Scientist: The site on this bacterial ABM domain-containing protein mixes acidic and basic side chains with small nonpolar patches, across helices, strands and loops. How does a nanobody pair with those charges while fitting the surface between them?

The target is: MEHKVFVYVWEFIVKRAKQKDFEKAYGPQGEWVKLFSQGKGYLGTELHQDQVNPRRYITIDYWRSRQDRDTFRSTFAHEFQRLDALCESFTVQEKFLGDFDCFTNRLPSCQ

The starting nanobody is: DVQLQASGGGSVQAGGSLRLSCVASQNVFSNNPAGWYRQVPGSQRERVALIDGEEAYYAGSVEGRFTISRDNAKNSIYLQMNNLKPEDSAVYYCRAAAELIYWGQGTQVTVSS

Predicted complex (target, then binder):
Amino acid sequence: MEHKVFVYVWEFIVKRAKQKDFEKAYGPQGEWVKLFSQGKGYLGTELHQDQVNPRRYITIDYWRSRQDRDTFRSTFAHEFQRLDALCESFTVQEKFLGDFDCFTNRLPSCQ
Amino acid sequence: DVQLQASGGGSVQAGGSLRLSCVASQNVFSNNPAGWYRQVPGSQRERVALIDGEEAYYAGSVEGRFTISRDNAKNSIYLQMNNLKPEDSAVYYCRAAAELIYWGQGTQVTVSS
């Protein structure tokens, strides 16, 4: 049986002095995951560190649907904005890589 | 209540320059990260420049061509955009990341080939 989920993908280049803060906030037990977990249809987040450039990270956020993610963004807009402001200083660069339909035989793990 | 007013957009030929300005109604830029974002229709707003304390950071696509600056006496930030390319065409928004995020209304930049 085919499972289709909605995903968002971001790329970050993190400031050298802020790597621990970034990993704490964006990691699987971080403040972003805590906030997203309040949204209906949130499935999980992965934080990936590049093996070649260790200050480069990819986040993949998994949602049951685009509609659930859009509802989350409107419902928790103020909390999202506050956390986004706190995290602004962590990164040298931020780039949206896209949103995707992800066809998978399992849901992501929150480790 | 903090309001940001962006201006300075317009139409230029490729290779040209523009200078964007953003004025805040209160002193929001002097002690907070501030920056410029851009958006084309159907896409996310993406950060192109950030000034944080005395340091400036740039997206790879604009590094060496764009310069962000701050004038605390005028409650303003600026974006000097040189050697403009058609792919720089977008609505540009200023932003301050204080206790909340404050956005300007945007100013259109159009670069023709």

Colleague: At the start, the binder's CDR3 loop lies against a helical stretch that includes target Asp84 and Glu88, while CDR2 and the framework reach target Lys15 and the strand around Val92. Numbering is sequential along each chain, without an antibody scheme. All the structures and binding effects here are predicted by computation rather than measured. Each round changes the template, meaning the best design so far.

Scientist: What happens with lysine in place of the binder's Ala97, in CDR3?

Colleague: The variant is predicted to bind much more weakly. Alanine rests against target Ala85 and Glu88, whereas lysine yields no reliable pose. A positive charge looks attractive beside glutamate, but there is probably too little room for so long a side chain.

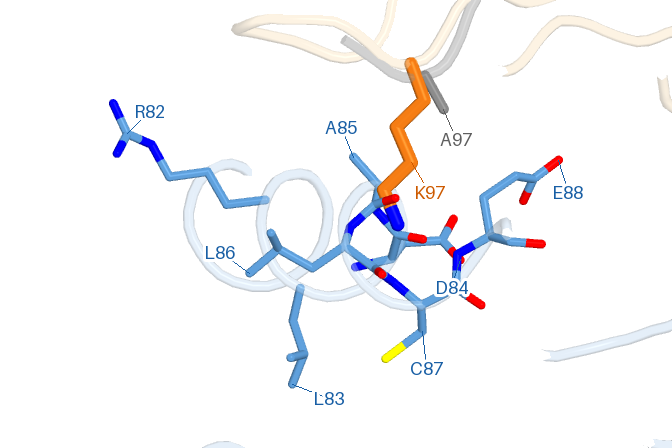
Lysine in place of Ala97, overlaid on the earlier pose near target Ala85 and Glu88, with the old side chain gray, the new one orange and target residues blue. Here and below, any dashes link polar atoms that lie close in one sampled model; the discussion ignores those that don't recur across predictions.

Scientist: And serine in place of Pro33, in CDR1?

Colleague: That is predicted to destabilize the complex. Proline packs against target Glu88, and serine hydrogen-bonds to it instead. However, binder Arg47 loses its salt bridge to that glutamate, and binder Ala97 stops packing against it. The new bond apparently fails to repay the disturbance around it.

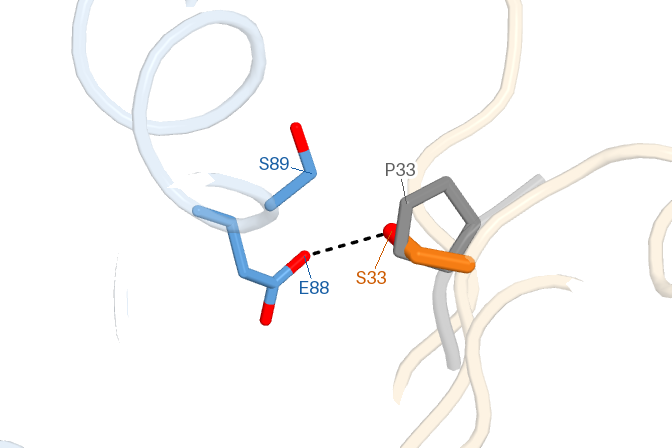
Serine in place of Pro33, with target Glu88 and Ser89.

Scientist: What about threonine in place of Arg95, in CDR3?

Colleague: Predicted binding is far weaker. Arginine forms salt bridges with target Asp84 and Glu88, and with threonine no dependable arrangement emerges. A short, neutral side chain presumably leaves both carboxylates without this partner.

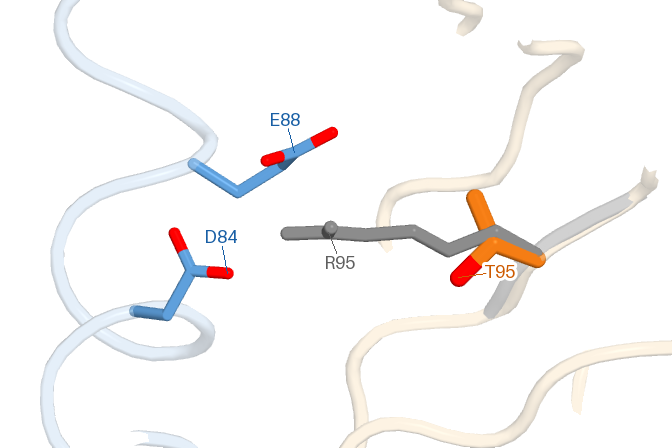
Threonine in place of Arg95, overlaid on the earlier pose with target Asp84 and Glu88.

Scientist: Further along CDR3, how does glycine in place of Leu100 fare?

Colleague: It is predicted to destabilize the complex greatly. Leucine leans on target His78, while glycine makes no lasting contact. Binder Arg47 also loses its salt bridge to target Glu88, and binder Ala97 its packing there, so added loop flexibility may unsettle more than the immediate neighbourhood.

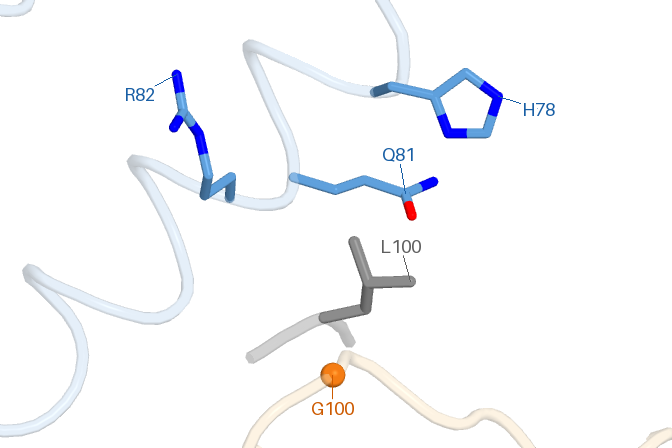
Glycine in place of Leu100, with target His78, Gln81 and Arg82.

Scientist: Suppose CDR2 has serine in place of Tyr58.

Colleague: Then the nanobody is predicted to bind more weakly. Tyr58 hydrogen-bonds through its backbone to target Gln93, which serine only grazes. Serine has the same backbone atoms, so the ring may help by holding this segment in position.

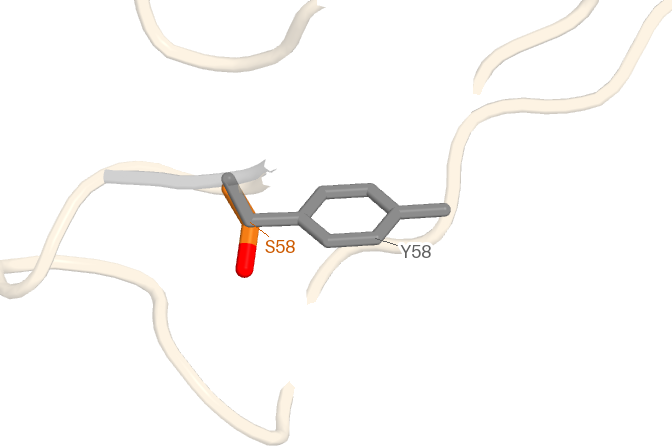
Serine in place of Tyr58, with no target residue near enough to draw.

Scientist: What does alanine in place of Ile101 do in CDR3?

Colleague: It is predicted to stabilize the complex, and becomes the template. Isoleucine packs against target Gln81 and Ala85. Alanine keeps the Gln81 contact and adds a hydrogen bond between their backbones. Elsewhere, binder Arg95 bonds to the backbone of target Asp84, binder Leu100 reaches target Arg82, and framework Gln44 meets target Trp10. Removing bulk seems to let the loop settle closer to the helix.

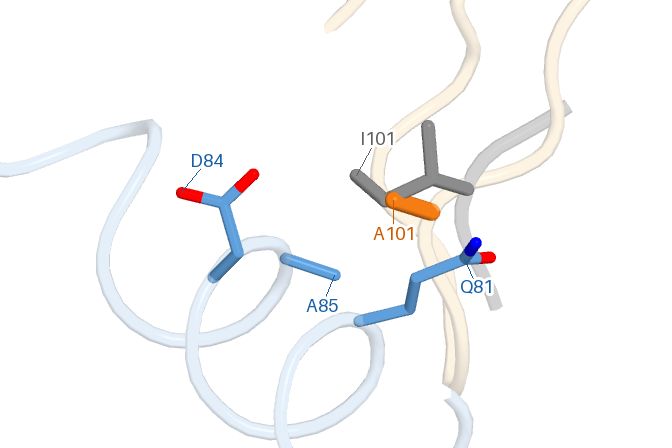
Alanine in place of Ile101, with target Gln81, Asp84 and Ala85.

Scientist: Next door, what about threonine in place of Leu100?

Colleague: This design is predicted to bind more tightly, so threonine joins Ala101 in the template. Leucine packs against target His78 and Arg82, while threonine only brushes those residues, Gln81 and Ala85. The contacts don't explain the gain. Perhaps a compact, branched side chain suits this polar surface while restraining the loop more than glycine can.

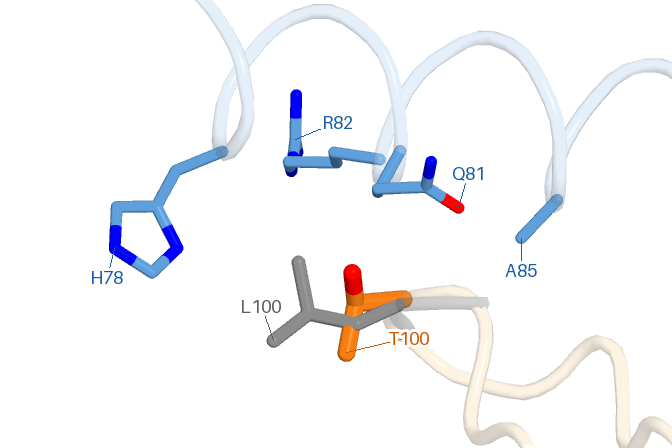
Threonine in place of Leu100, with target His78, Gln81, Arg82 and Ala85.

Scientist: And glycine in place of Ala97?

Colleague: A large destabilization is predicted. The methyl group that sits against target Ala85 and Glu88 is gone, and the binder finds no convincing pose. Taken with lysine, this suggests a tight space that still needs filling, though glycine's flexibility could also matter.

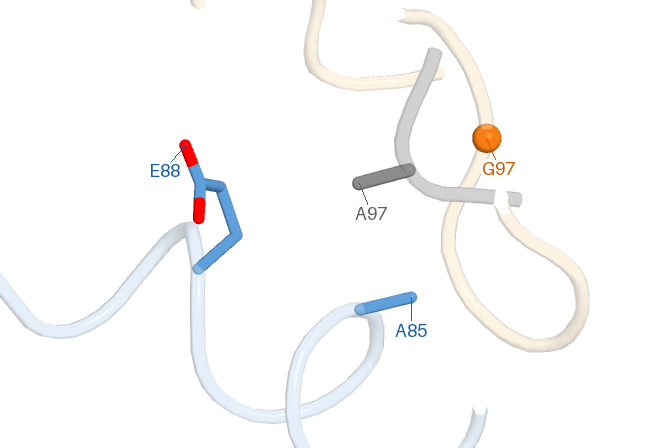
Glycine in place of Ala97, with target Ala85 and Glu88.

Scientist: How does lysine in place of Arg95 compare?

Colleague: The prediction is tighter binding, and Lys95 is carried forward. Lysine keeps the salt bridges to target Asp84 and Glu88, gives up arginine's hydrogen bond to the Asp84 backbone, and gains packing against Glu88. Its slimmer tip may fit better while preserving the charge and reach that threonine lacks.

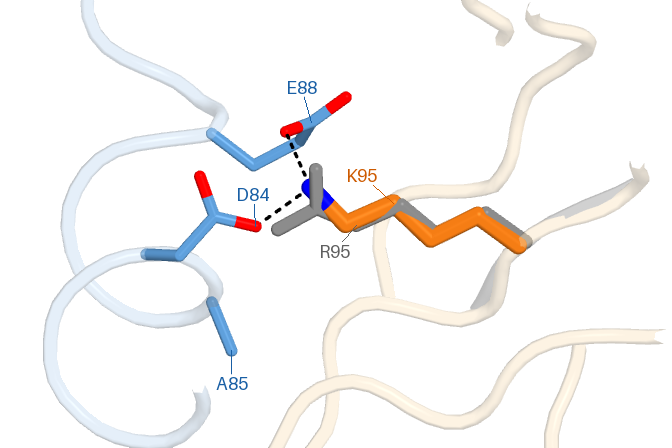
Lysine in place of Arg95, with target Asp84, Ala85 and Glu88.

Scientist: What comes of isoleucine in place of Ala98, also in CDR3?

Colleague: Predicted binding is essentially unchanged, and the template keeps alanine. Either residue just skims target Ala85, so the extra nonpolar bulk probably has little to press against. Framework Glu46 gains a hydrogen bond to the backbone of target Phe96, without evident benefit.

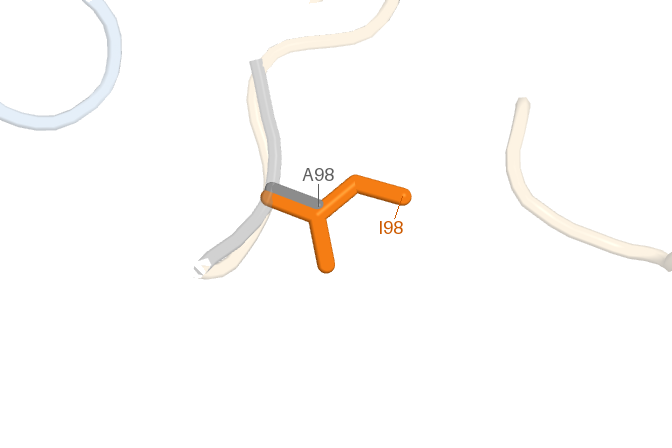
Isoleucine in place of Ala98, with no target residue close enough to show.

Scientist: Over in CDR2, what about glycine in place of Asp52?

Colleague: The nanobody is predicted to bind far more weakly. In the template, aspartate forms a salt bridge with target Lys15 and a hydrogen bond with target Ser89. Glycine has no side chain to offer either, which may be why its pose is unresolved.

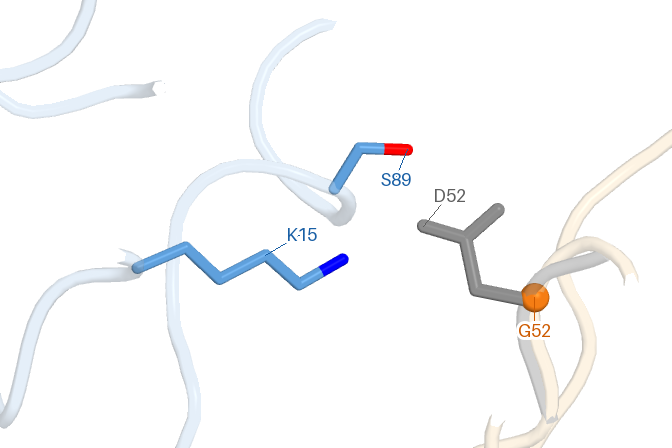
Glycine in place of Asp52, overlaid on the earlier pose with target Lys15 and Ser89.

Scientist: And aspartate in place of Tyr57, in the same loop?

Colleague: That is predicted to destabilize the complex severely. Tyrosine lies against target Lys15 and Val92, and aspartate leaves no trustworthy pose. Although an acid could pair with lysine, this spot appears to need a broad surface to cover valine and the hydrocarbon part of the lysine.

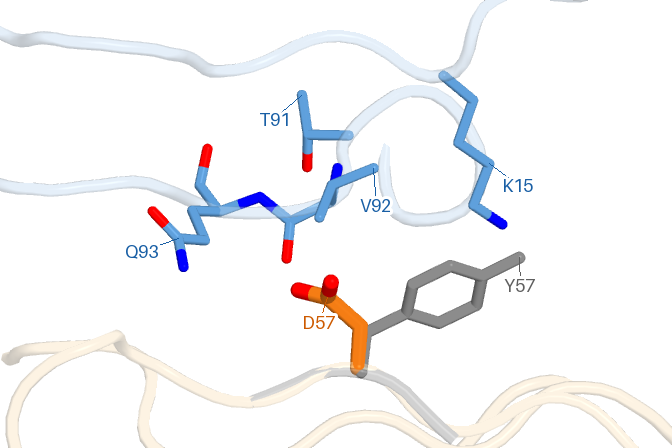
Aspartate in place of Tyr57, overlaid on the earlier pose with target Lys15, Thr91, Val92 and Gln93.

Scientist: What does arginine in place of Glu99 do to CDR3?

Colleague: It leaves predicted stability about the same, and glutamate stays. Both side chains make only glancing contact with target Arg82. Since reversing the charge matters so little, this position probably faces mostly solvent.

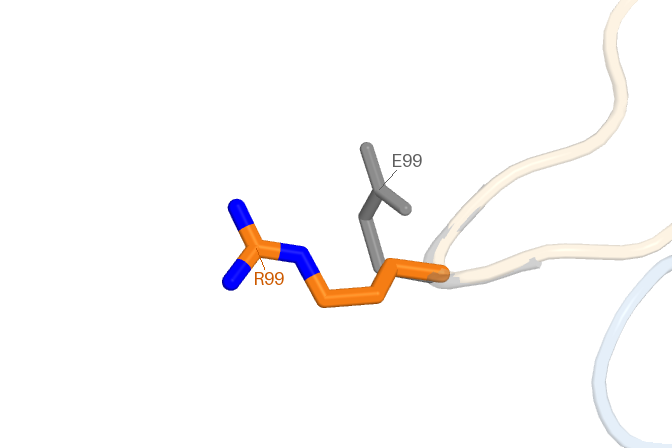
Arginine in place of Glu99, with no target residue within drawing range.

Scientist: How about lysine in place of Leu50, in CDR2?

Colleague: Much weaker binding is predicted. Leucine packs against target Glu88. Lysine does too, adding a salt bridge to it and hydrogen bonds to the backbone of target Glu88 and Thr91. But binder Tyr37 loses its hydrogen bond to Glu88, binder Arg47 loses its bond to that residue's backbone, and binder Gln44 leaves target Trp10. Lysine seems to compete with established partners, and burying its charge may be costly.

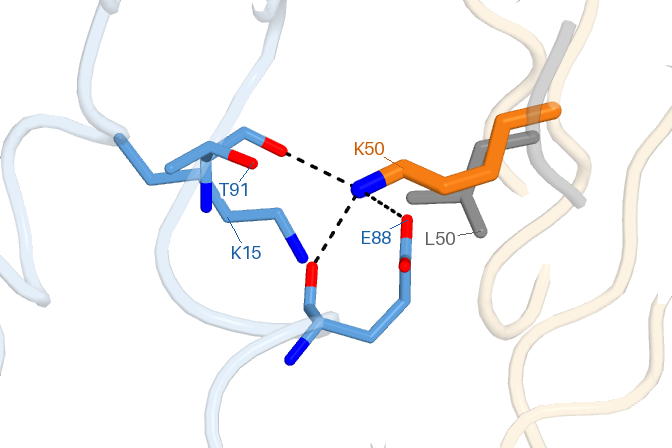
Lysine in place of Leu50, with target Lys15, Glu88 and Thr91.

Scientist: What follows from proline in place of Ala97?

Colleague: The complex is predicted to be strongly destabilized. Where alanine packs against target Ala85 and Glu88, proline scarcely meets Ala85. Binder Gln44, Lys95 and Ala98 gain contacts with target Arg73, Ala85 and Leu86, respectively. Meanwhile, target Glu88 loses its salt bridge with binder Arg47 and its packing with binder Lys95, and binder Thr100 slips off target Arg82, where it rests in the current template. The rigid ring probably reshapes the loop and shifts the interface.

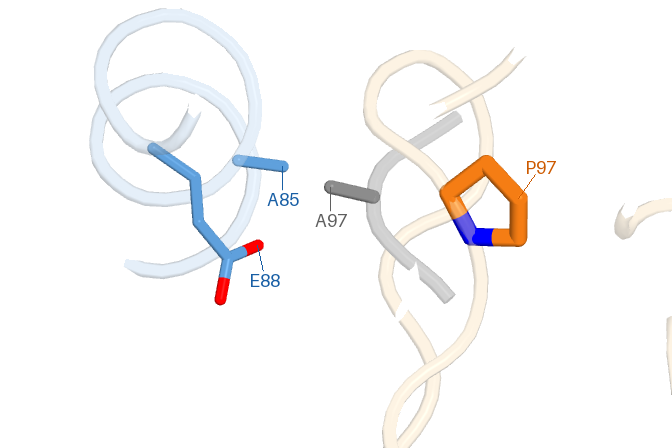
Proline in place of Ala97, with target Ala85 and Glu88.

Scientist: And phenylalanine in place of Asp52?

Colleague: It is predicted to bind much more weakly, with no well-defined pose. An aromatic ring cannot reproduce aspartate's salt bridge to target Lys15 or its hydrogen bond to target Ser89, and may also crowd them.

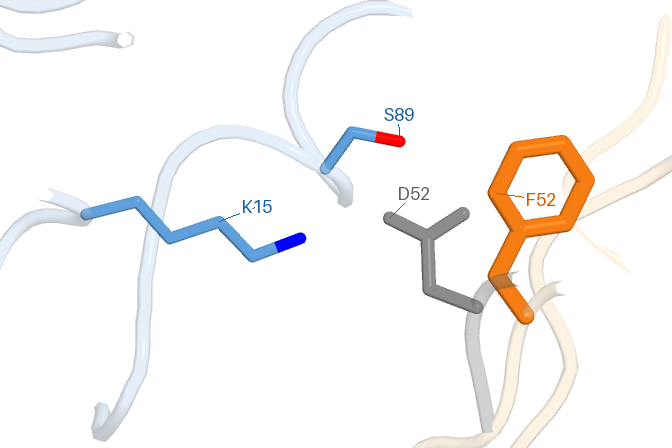
Phenylalanine in place of Asp52, overlaid on the earlier pose with target Lys15 and Ser89.

Scientist: What about aspartate in place of Thr100?

Colleague: Predicted stability falls sharply. Threonine packs against target Arg82, but aspartate forms no salt bridge there and only grazes target Gln81. That glutamine also loses its backbone bond and packing with binder Ala101, and a hydrogen bond from framework Trp103. A carboxylate may prefer to stay hydrated, drawing the loop away.

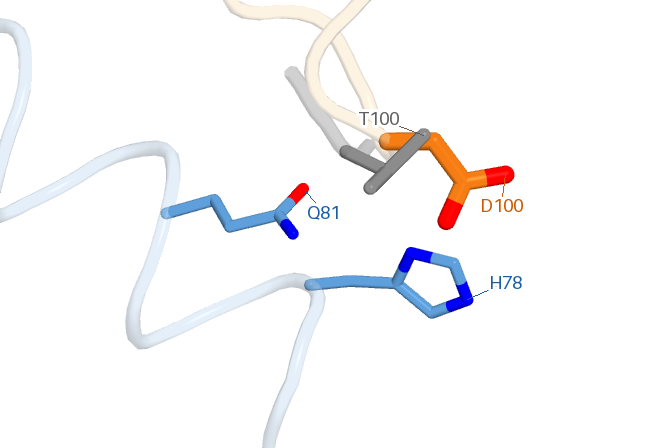
Aspartate in place of Thr100, with the earlier binder overlaid on the new pose near target His78 and Gln81.

Scientist: How does asparagine in place of Lys95 fare?

Colleague: The model predicts far weaker binding and cannot place the binder reliably. Asparagine can donate hydrogen bonds, but lacks the length and charge with which lysine bridges target Asp84 and Glu88. As with threonine here, polarity alone seems insufficient.

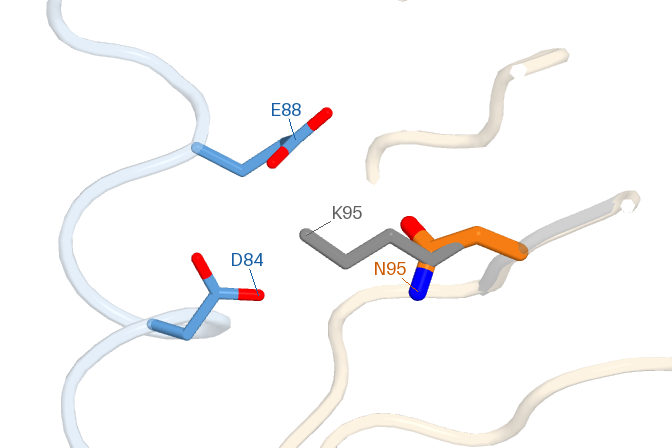
Asparagine in place of Lys95, overlaid on the earlier pose with target Asp84 and Glu88.

Scientist: And threonine in place of Asp52?

Colleague: This is predicted to destabilize the complex greatly, and the pose is uncertain. A hydroxyl could in principle bond to target Ser89, but cannot form a salt bridge with target Lys15. Glycine, phenylalanine and threonine differ widely in size, so their shared lack of negative charge is the likeliest explanation.

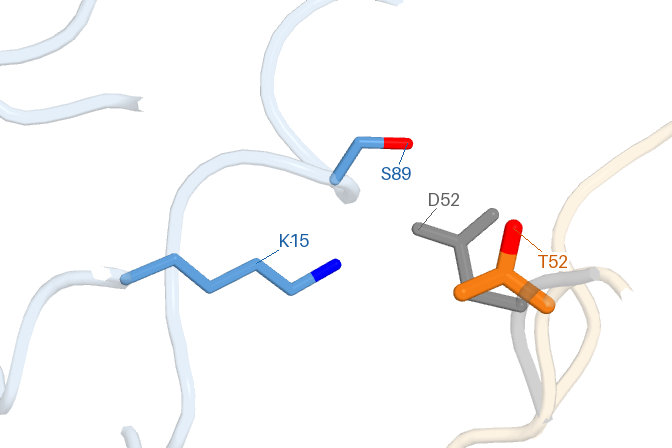
Threonine in place of Asp52, overlaid on the earlier pose with target Lys15 and Ser89.

Scientist: Which design comes out best overall?

Colleague: The one with lysine in place of Arg95, threonine in place of Leu100 and alanine in place of Ile101. It is predicted to bind much more tightly than the starting nanobody, with a confidently modelled interface.

Its sequence is: DVQLQASGGGSVQAGGSLRLSCVASQNVFSNNPAGWYRQVPGSQRERVALIDGEEAYYAGSVEGRFTISRDNAKNSIYLQMNNLKPEDSAVYYCKAAAETAYWGQGTQVTVSS

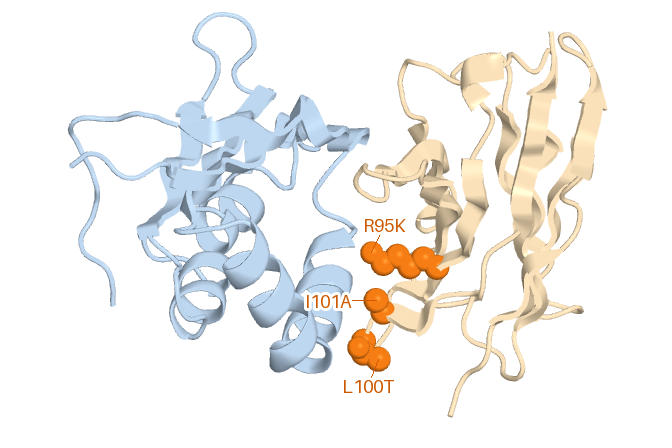
The whole final complex, with the target pale blue, the binder pale orange and side chains that differ from the start as orange spheres.

Scientist: So what does this target want from a binder?

Colleague: The predictions favor a long, positive side chain at binder position 95, with lysine ahead of arginine, to pair with target Asp84 and Glu88. That glutamate is the hub, also held by binder Tyr37 and Arg47 and flanked by binder Pro33, Leu50 and Ala97. Arg47 additionally grips the target from Thr91 to Glu94, though neither it nor Tyr37 is varied here.

In CDR2, they favor aspartate at 52 for target Lys15 and Ser89, tyrosine at 57 to cover target Lys15 and Val92, and tyrosine at 58, whose backbone meets target Gln93. Along the target helix, compact binder residues do best: alanine at 97 and 101, and threonine at 100. Binder positions 98 and 99 tolerate the changes tried but gain nothing.

The predictions argue against glycine at binder positions 97 or 100, proline at 97, and removing the charge at 52 or 95. They also disfavor adding a charge just because an opposite one is near, as with lysine at 50 or 97 and aspartate at 57 or 100. A new bond appears to help only when the surrounding network survives it.